The starting design is a 67-residue minibinder with two helices and a loop at each end, set against a nuclear transport factor 2 family protein from Eubacteriales.

Target sequence: MPEPEVIRVLKRHGNAMGSMDPDFIAADYAEDAVVLCNLVDKPAVGRAEIRDMIAEILKMNVINFSEDPDAPEEDKEVAQDIAAGEYALHIFENRGAGMKGIETYCVRNDKIVFESAVITIL

Starting design: MARRRRITRRQYRAAIRRVRRLIRNYKRSGSRTSRRSRKELAAALFLLAILNRYFYVNDPDYRRRYV

In silico complex, binder last:
Amino acid sequence: MPEPEVIRVLKRHGNAMGSMDPDFIAADYAEDAVVLCNLVDKPAVGRAEIRDMIAEILKMNVINFSEDPDAPEEDKEVAQDIAAGEYALHIFENRGAGMKGIETYCVRNDKIVFESAVITIL
Amino acid sequence: MARRRRITRRQYRAAIRRVRRLIRNYKRSGSRTSRRSRKELAAALFLLAILNRYFYVNDPDYRRRYV
Repeated sequence: MPEPEVIRVLKRHGNAMGSMDPDFIAADYAEDAVVLCNLVDKPAVGRAEIRDMIAEILKMNVINFSEDPDAPEEDKEVAQDIAAGEYALHIFENRGAGMKGIETYCVRNDKIVFESAVITIL
Repeated sequence: MARRRRITRRQYRAAIRRVRRLIRNYKRSGSRTSRRSRKELAAALFLLAILNRYFYVNDPDYRRRYV
């Protein structure tokens, strides 16, 4: 059975996120896409604003990817996608960090047209 | 493929520990947390959510389901 388009696009988007490149990540969004997130001051409306939002967050350099000494493995991360038509719900819990998130996406014509995210502290 | 950065499992665990420390500090400070510190925490949470989706797709040990 073919994989739903919404899931295929979200997998591509997940891979793009590894680049940490705001242009590459934003390319998955439609030109008129909207992102709503409780962690940012205002909605990002349009691909250009979404790109700028990601770039500003990356520029803050709050996570250092330098190698640290190994630590014991913490609680496992749990996540799932639930898809219906053009829509998908991504639910995750990262107990090691103490955060969880709920993200809803709408995908149309091979692009993300809408994303909402609520990310909270456990 | 050409633009994808590989983020190692070790780097991911380091990011998790960093975010855990920021969350712990935030909880200890409560209402005394500065605006700058709140913005730094929000950015760190956002970045770890980005890494979560990357590892959800790429880590064979990650639990996932589709419907």

Helix 2 supplies most of the hydrophobic contact, with binder Leu45, Phe46, Leu47 and Ala49 against target residues including Leu39, Ile57, Phe92 and Met99. Farther along, binder Asn52, Arg53 and Tyr56 gather around target His90 and Asp81. Helix 1 lies along the target loops bearing Ile63 and Ala97, and the binder's tail reaches the strand containing Asp81.

All structures and binding effects here are computed, and none is measured. Each design is compared with the template, meaning the best design up to that point.

## Design 1: Arg18Gln + Ile50Met

With Arg18Gln + Ile50Met, binding to the target probably improves. In helix 1, Arg18 hydrogen-bonds to the backbone of target Val62. Gln18 keeps the packing on target Ile63 but bonds to the Asn64 backbone and Glu67, a loop that may suit an amide able to both donate and accept. Met50, in helix 2, touches target Met17 just as Ile50 does. Neither mutation can be credited alone, and both enter the template.

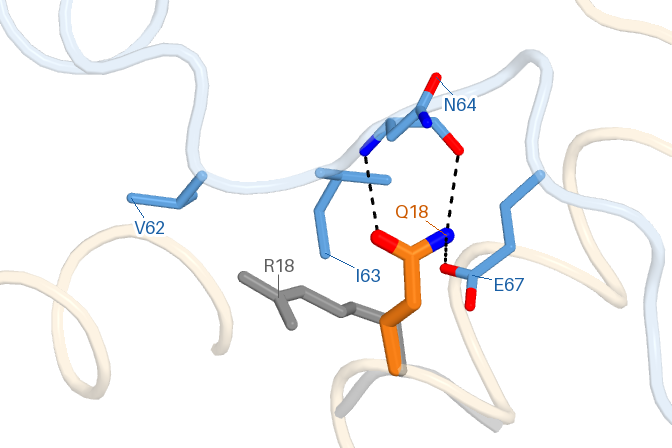
Arg18Gln beside target Val62, Ile63, Asn64 and Glu67, with the old side chain gray, the new one orange and target residues blue. Here and below, any dashes link polar atoms that lie close in one sampled model; only those that persist from model to model count as bonds in the text.

## Design 2: Ala49Ile + Tyr62Ala

Ala49Ile + Tyr62Ala likely leaves complex formation unaffected. Ile49 extends alanine's contact with target Phe92 to Met99 and Ile119, while Ala62 in the tail gives up tyrosine's packing on target Glu77 and Ala79. A gain may offset a loss, or neither may matter much. The template stays.

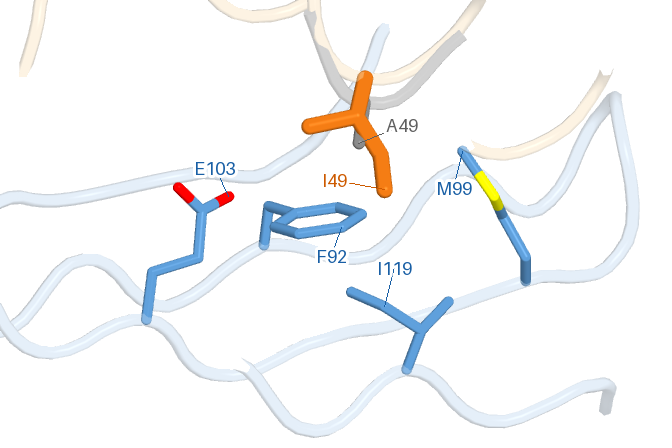
Ala49Ile with target Phe92, Met99 and Ile119.

## Design 3: Leu45His + Asn52Gln

For Leu45His + Asn52Gln, predicted binding deteriorates relative to the template, so both are dropped. His45 keeps target Met99 and hydrogen-bonds to Glu103, but loses leucine's contact with Leu39. Gln52 still touches target Phe92, without asparagine's bond to His90. A polar ring in hydrophobic surroundings may cost more in desolvation than its bond repays, though either mutation could be responsible.

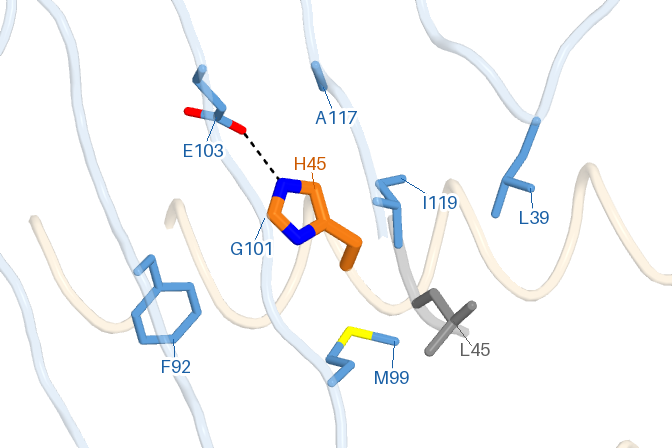
Leu45His among target Leu39, Met99, Glu103 and Ile119.

## Design 4: Ala14Tyr + Asn58Ser

With Ala14Tyr + Asn58Ser, binding probably holds steady, and the template is kept. On helix 1, Tyr14 trades alanine's contact with target Pro69 for Asn64 and Asp68. At the end of helix 2, the shorter Ser58 loses asparagine's hydrogen bond to target Asn15, which suggests that bond is not essential.

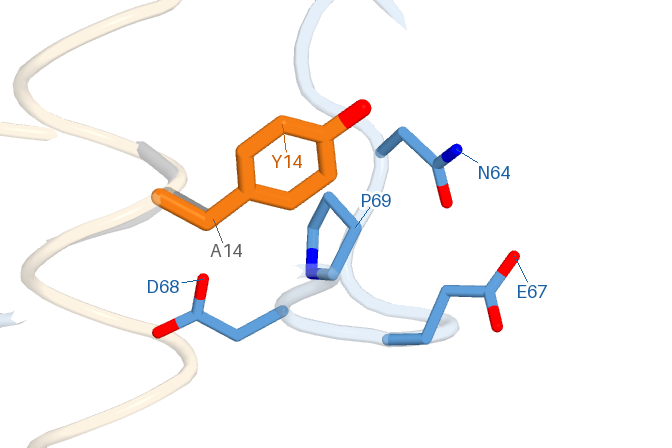
Ala14Tyr near target Asn64, Asp68 and Pro69.

## Design 5: Arg5Lys + Arg53His

Arg5Lys + Arg53His likely makes little difference to complex formation. Lys5, in the opening loop, loosens arginine's contact with target Ser19 and Met20. His53 gives up the salt bridge to target Asp81, but stays against Met17 and His90 and hydrogen-bonds to Glu103 and Tyr105. These alternative polar partners may compensate. Neither mutation is retained.

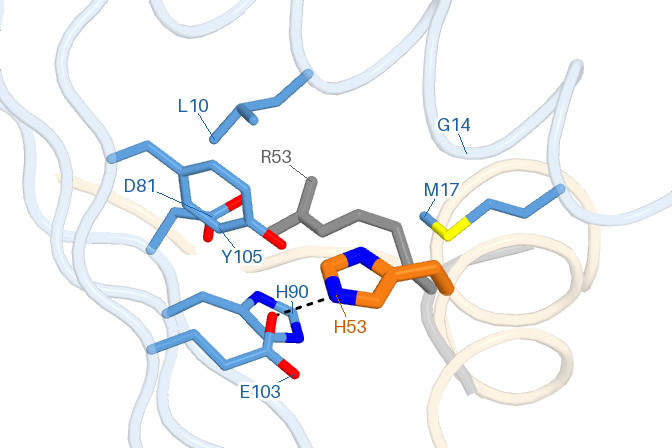
Arg53His with target Met17, Asp81, His90, Glu103 and Tyr105.

## Design 6: Leu45Phe + Arg65Trp

For Leu45Phe + Arg65Trp, predicted binding matches the template, which stays. Phe45 preserves leucine's contacts with target Leu39 and Met99 and adds Ile119, Thr120 and Ile121. Set beside the histidine design, this hints that a ring is acceptable here if it is nonpolar. Trp65 lies across target Val78, Gln80, Ile91 and Glu93, where arginine only grazes the strand, yet the extra contact brings no evident gain.

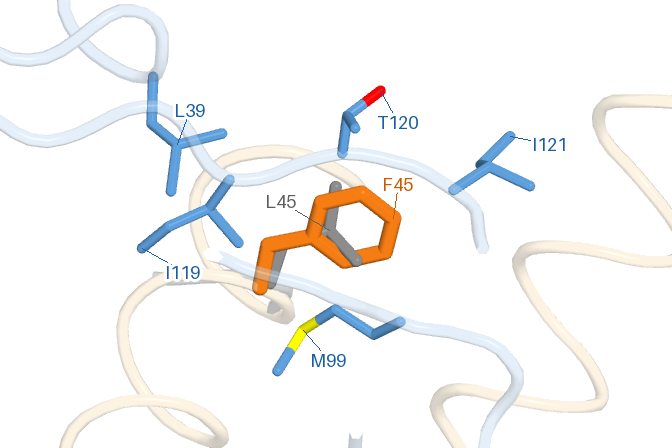
Leu45Phe against target Leu39, Met99, Ile119 and Ile121.

## Design 7: Arg10Tyr + Gln11Met

With Arg10Tyr + Gln11Met, binding probably remains as it is, so the template does too. Tyr10 keeps arginine's packing on target Pro69 but cannot form its salt bridge to Asp68. Met11 rests on target Phe65, as glutamine does. Salt bridges open to water often contribute little, which may apply on this part of helix 1.

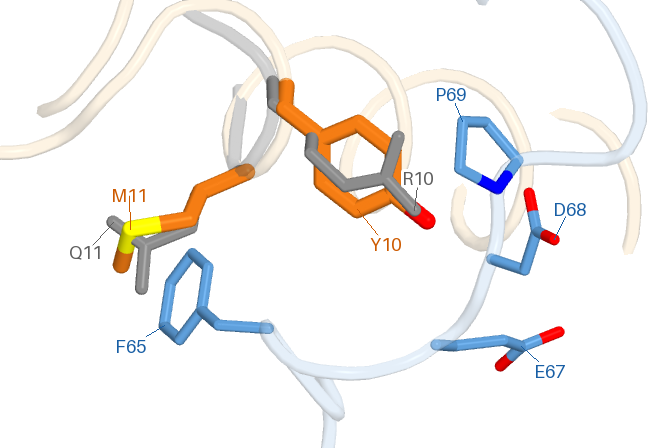
Arg10Tyr and Gln11Met by target Phe65, Asp68 and Pro69.

## Design 8: Tyr56Phe + Tyr62Lys

Tyr56Phe + Tyr62Lys likely neither helps nor hinders complex formation. Phe56 retains the packing on target Ala79, Gln80, Asp81 and His90, losing only the hydrogen bond to the Asp81 backbone. Lys62 merely brushes the target's Glu77 to Ala79 stretch, where tyrosine packs. Both that bond and the ring at 62 seem dispensable in this template, which carries on unchanged.

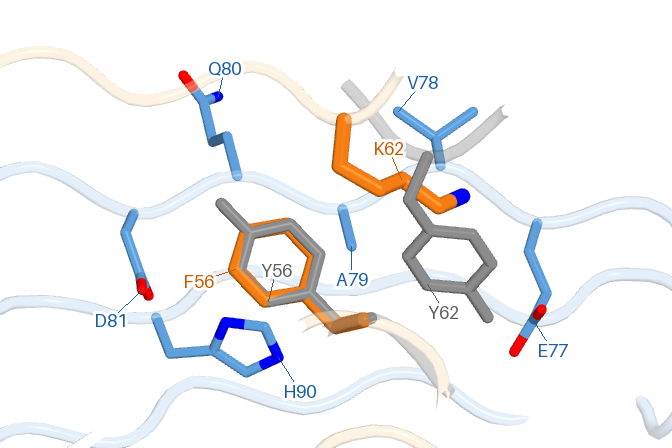
Tyr56Phe and Tyr62Lys along target Glu77, Ala79, Asp81 and His90.

## Design 9: Tyr12Phe + Arg53Gln

For Tyr12Phe + Arg53Gln, predicted binding is level with the template, and neither is adopted. Without its hydroxyl, Phe12 loses the bond to target Asn94 and lies against Glu77. Gln53 gives up target Asp81 and His90, keeps Met17 and bonds to Tyr105. Like histidine, it suggests that position 53 can manage without a salt bridge.

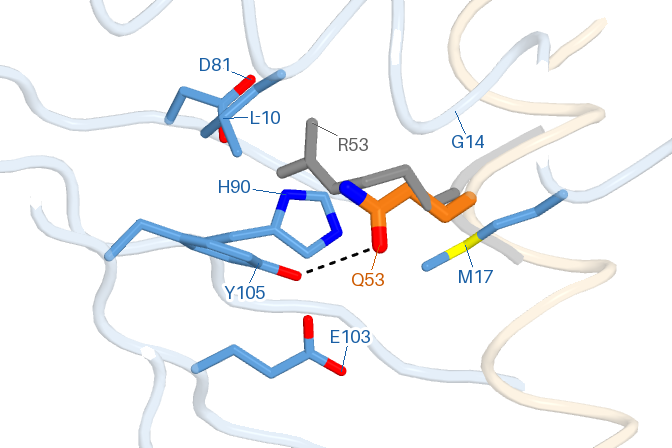
Arg53Gln with target Met17, Asp81, His90 and Tyr105.

## Design 10: Arg64Asn + Arg65Met

With Arg64Asn + Arg65Met, binding is probably unchanged, and the template stands. Arg64 sits near the like charge of target Lys11; Asn64 removes that pairing but finds no lasting partner. Met65 makes a backbone-to-backbone hydrogen bond with target Asp81, which needs no particular side chain. Removing these tail charges does not appear to be enough.

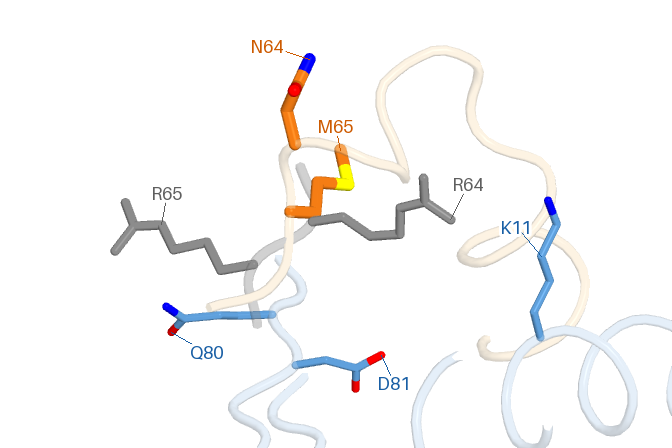
Arg64Asn and Arg65Met near target Lys11, Gln80 and Asp81.

## Design 11: Arg9Tyr + Arg20His

Arg9Tyr + Arg20His likely has no net effect on complex formation. Tyr9 replaces a salt bridge to target Glu77 with a hydrogen bond to Glu73. His20 stays on target Ala97 but loses arginine's bond to the Gly96 backbone. Neither helix 1 arginine looks essential, and the template is kept.

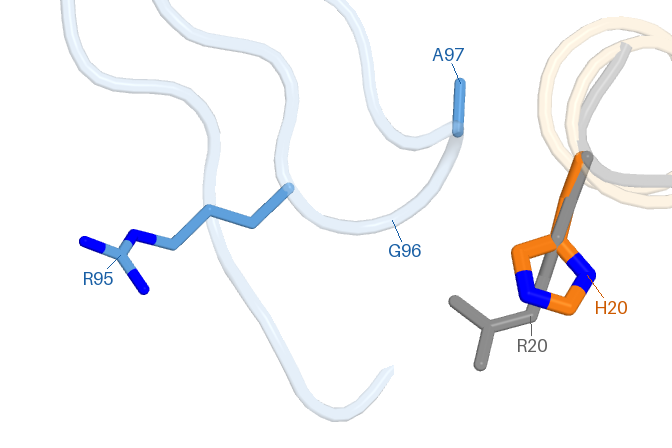
Arg20His beside target Gly96 and Ala97.

## Design 12: Asn52Gly + Tyr56Ser

For Asn52Gly + Tyr56Ser, predicted binding stays about the same, as does the template. Gly52 loses target His90 and Phe92, and Ser56 gives up tyrosine's broad contact with the Asp81 strand and His90. Binder Arg53 gains a salt bridge to target Glu103, but the contacts do not really explain why so much can be trimmed.

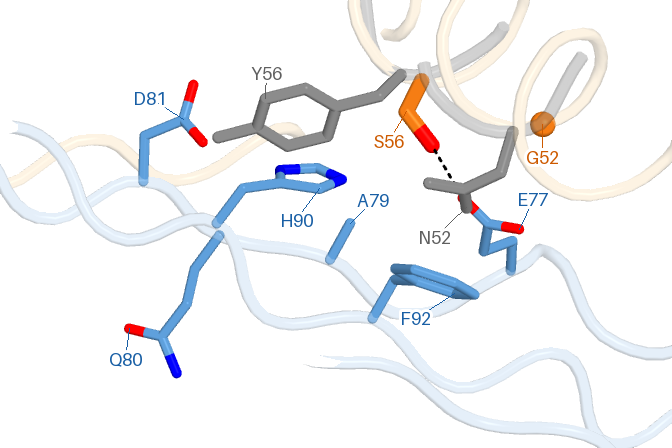
Asn52Gly and Tyr56Ser with target Ala79, Asp81, His90 and Phe92.

## Design 13: Ile7Val + Arg53Gln

With Ile7Val + Arg53Gln, binding probably neither rises nor falls. Binder Val7 keeps isoleucine's contact with target Met20 and forms a backbone bond with Gly18, so the smaller hydrophobe seems adequate. Gln53 again touches target Met17 and bonds to Tyr105 in place of Asp81 and His90. The template keeps both original residues.

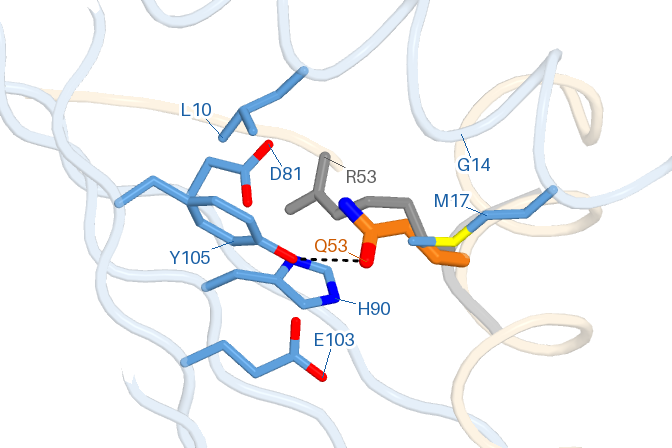
Arg53Gln among target Leu10, Met17, Asp81 and Tyr105.

## Design 14: Arg5Met + Arg64Glu

Arg5Met + Arg64Glu likely leaves complex formation where it is, and neither is kept. Met5, like lysine, only skims target Gly18 and Ser19, where arginine packs on Ser19 and Met20. Glu64 could in principle pair with target Lys11, but makes no stable contact. Reversing this charge seems to achieve no more than removing it.

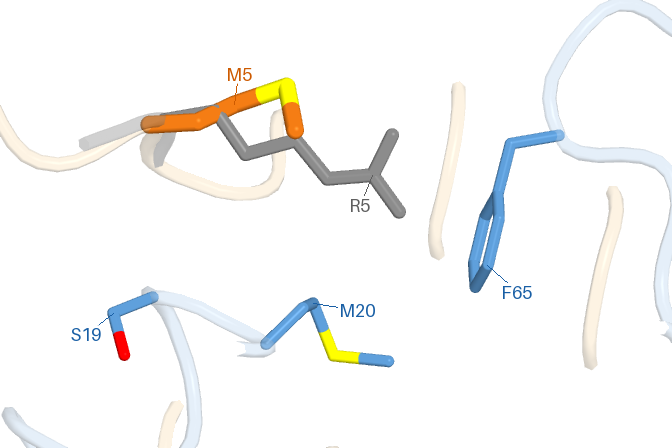
Arg5Met near target Ser19 and Met20.

## Design 15: Arg21Tyr + Ile23Glu

For Arg21Tyr + Ile23Glu, predicted binding is weaker than the template's, so both are discarded. Tyr21 loses arginine's salt bridge to target Glu67 and gains nothing lasting. Glu23 still touches target Ile121 but loses isoleucine's contact with Gly98, and it puts a carboxylate against a nonpolar surface. Either helix 1 change could account for the decline.

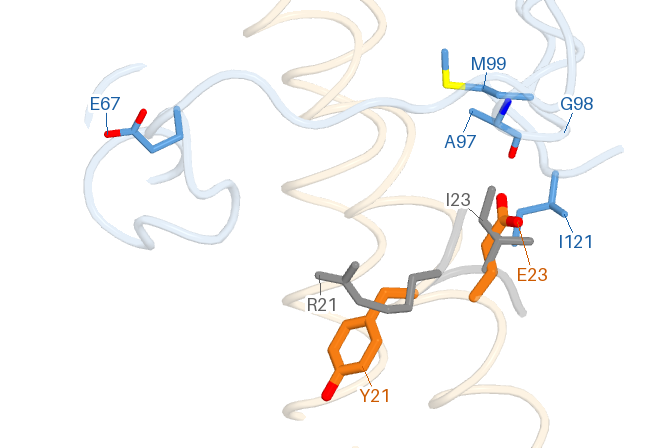
Arg21Tyr and Ile23Glu with target Glu67, Gly98 and Ile121.

## Design 16: Asn52Asp + Arg64Tyr

With Asn52Asp + Arg64Tyr, binding probably improves, and both join the template. Asp52 leaves target His90 and Phe92 to hydrogen-bond with Asn94, despite the like charge of Glu77 nearby. Tyr64 packs on target Glu3, Pro4, Ile7 and Asp81, while binder Tyr62 now meets target Lys11 and Asp81.

Because asparagine and glutamate at 64 bring no predicted gain, new ring packing is a more plausible explanation than relief of repulsion. The contribution of Asp52 cannot be separated out, however.

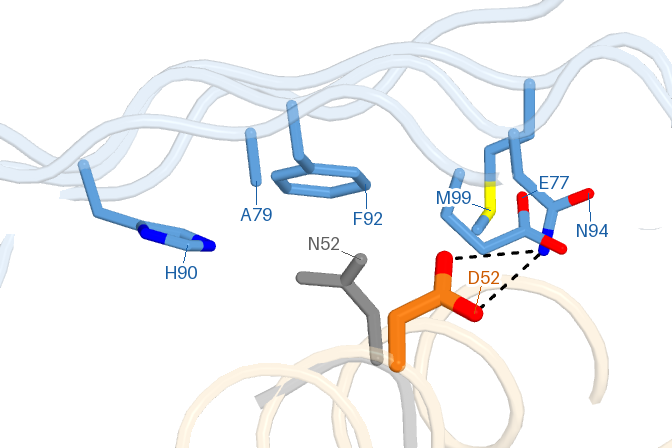
Asn52Asp with target Glu77, His90, Phe92 and Asn94.

## Design 17: Arg17Lys + Glu40Ile

Arg17Lys + Glu40Ile likely leaves complex formation unaffected, and the template stays. Lys17 keeps the charge but loses arginine's hydrogen bonds to the backbone of target Pro69 and Ala71. Ile40, in helix 2, touches target Val62 as glutamate does. Those backbone bonds may add little, or a more hydrophobic neighbor for Val62 may offset their loss.

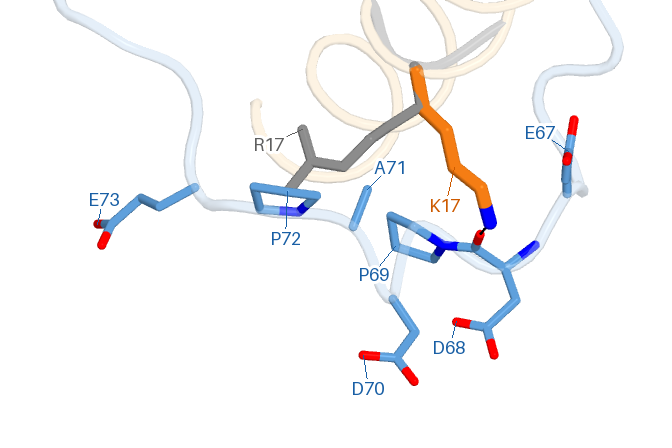
Arg17Lys along the target loop containing Asp68, Pro69, Asp70 and Ala71.

## Design 18: Arg4His + Gln11Val

For Arg4His + Gln11Val, predicted binding is comparable to the template's, and neither is carried forward. His4 loses arginine's salt bridge to target Asp21 and its packing on Ser19 and Phe24. Val11 keeps glutamine's contact with target Phe65 and adds Glu67. As with the mutations at position 5, the opening loop appears tolerant.

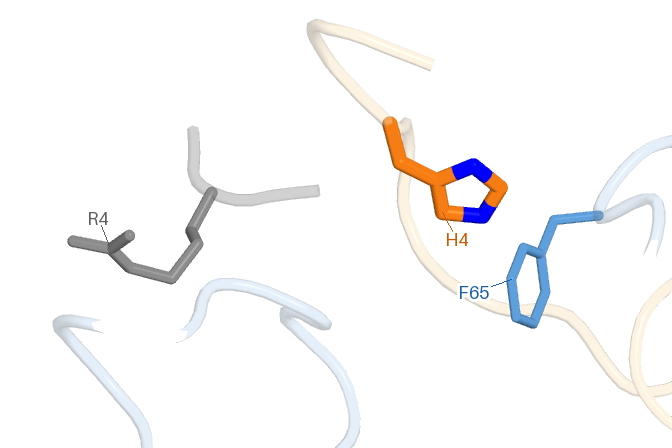
Arg4His, with the old binder laid onto the new pose and target Phe65 shown.

## What the predictions favor

The best design overall is design 16, which carries Arg18Gln + Ile50Met + Asn52Asp + Arg64Tyr. It is predicted to bind better than the starting design, with a confidently modelled interface.

Final sequence: MARRRRITRRQYRAAIRQVRRLIRNYKRSGSRTSRRSRKELAAALFLLAMLDRYFYVNDPDYRYRYV

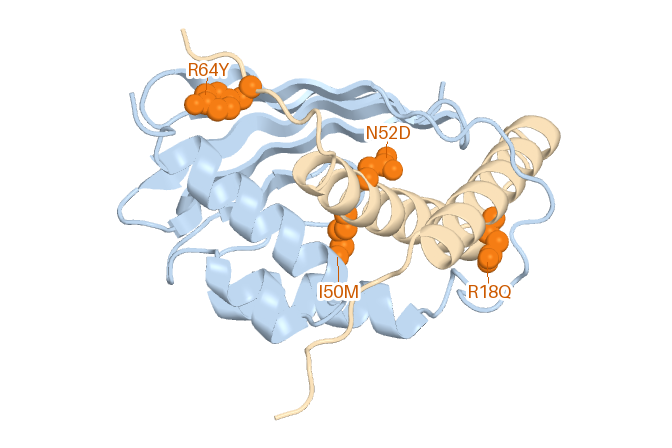
The final complex, with the target pale blue, the binder pale orange and side chains that differ from the start as orange spheres.

The models favor a hydrophobic face on helix 2: leucine or phenylalanine at 45 against target Leu39 and Met99, alanine or isoleucine at 49 on Phe92, and methionine at 50 on Met17. Binder Phe46, Leu47 and Leu51 extend that face to target Ile57, Ile63 and Phe65, although their roles rest on contacts alone. On helix 1, nonpolar Ile23 covers target Ile121.

Around this core, the predictions favor an amide at 18 for the target's Asn64 to Glu67 loop, Arg21 paired with Glu67, aspartate at 52 bonding to Asn94, and tyrosine at 64 against target Pro4 and Ile7. The evidence for each comes from paired mutations. Positions 53 and 56, the opening loop and several helix 1 arginines accept substitutions with little predicted effect, and extra contacts do not reliably help.

The combinations to avoid, as modelled, put a polar or charged group on a hydrophobic patch: histidine at 45 together with glutamine at 52, and glutamate at 23 together with loss of the Arg21 salt bridge.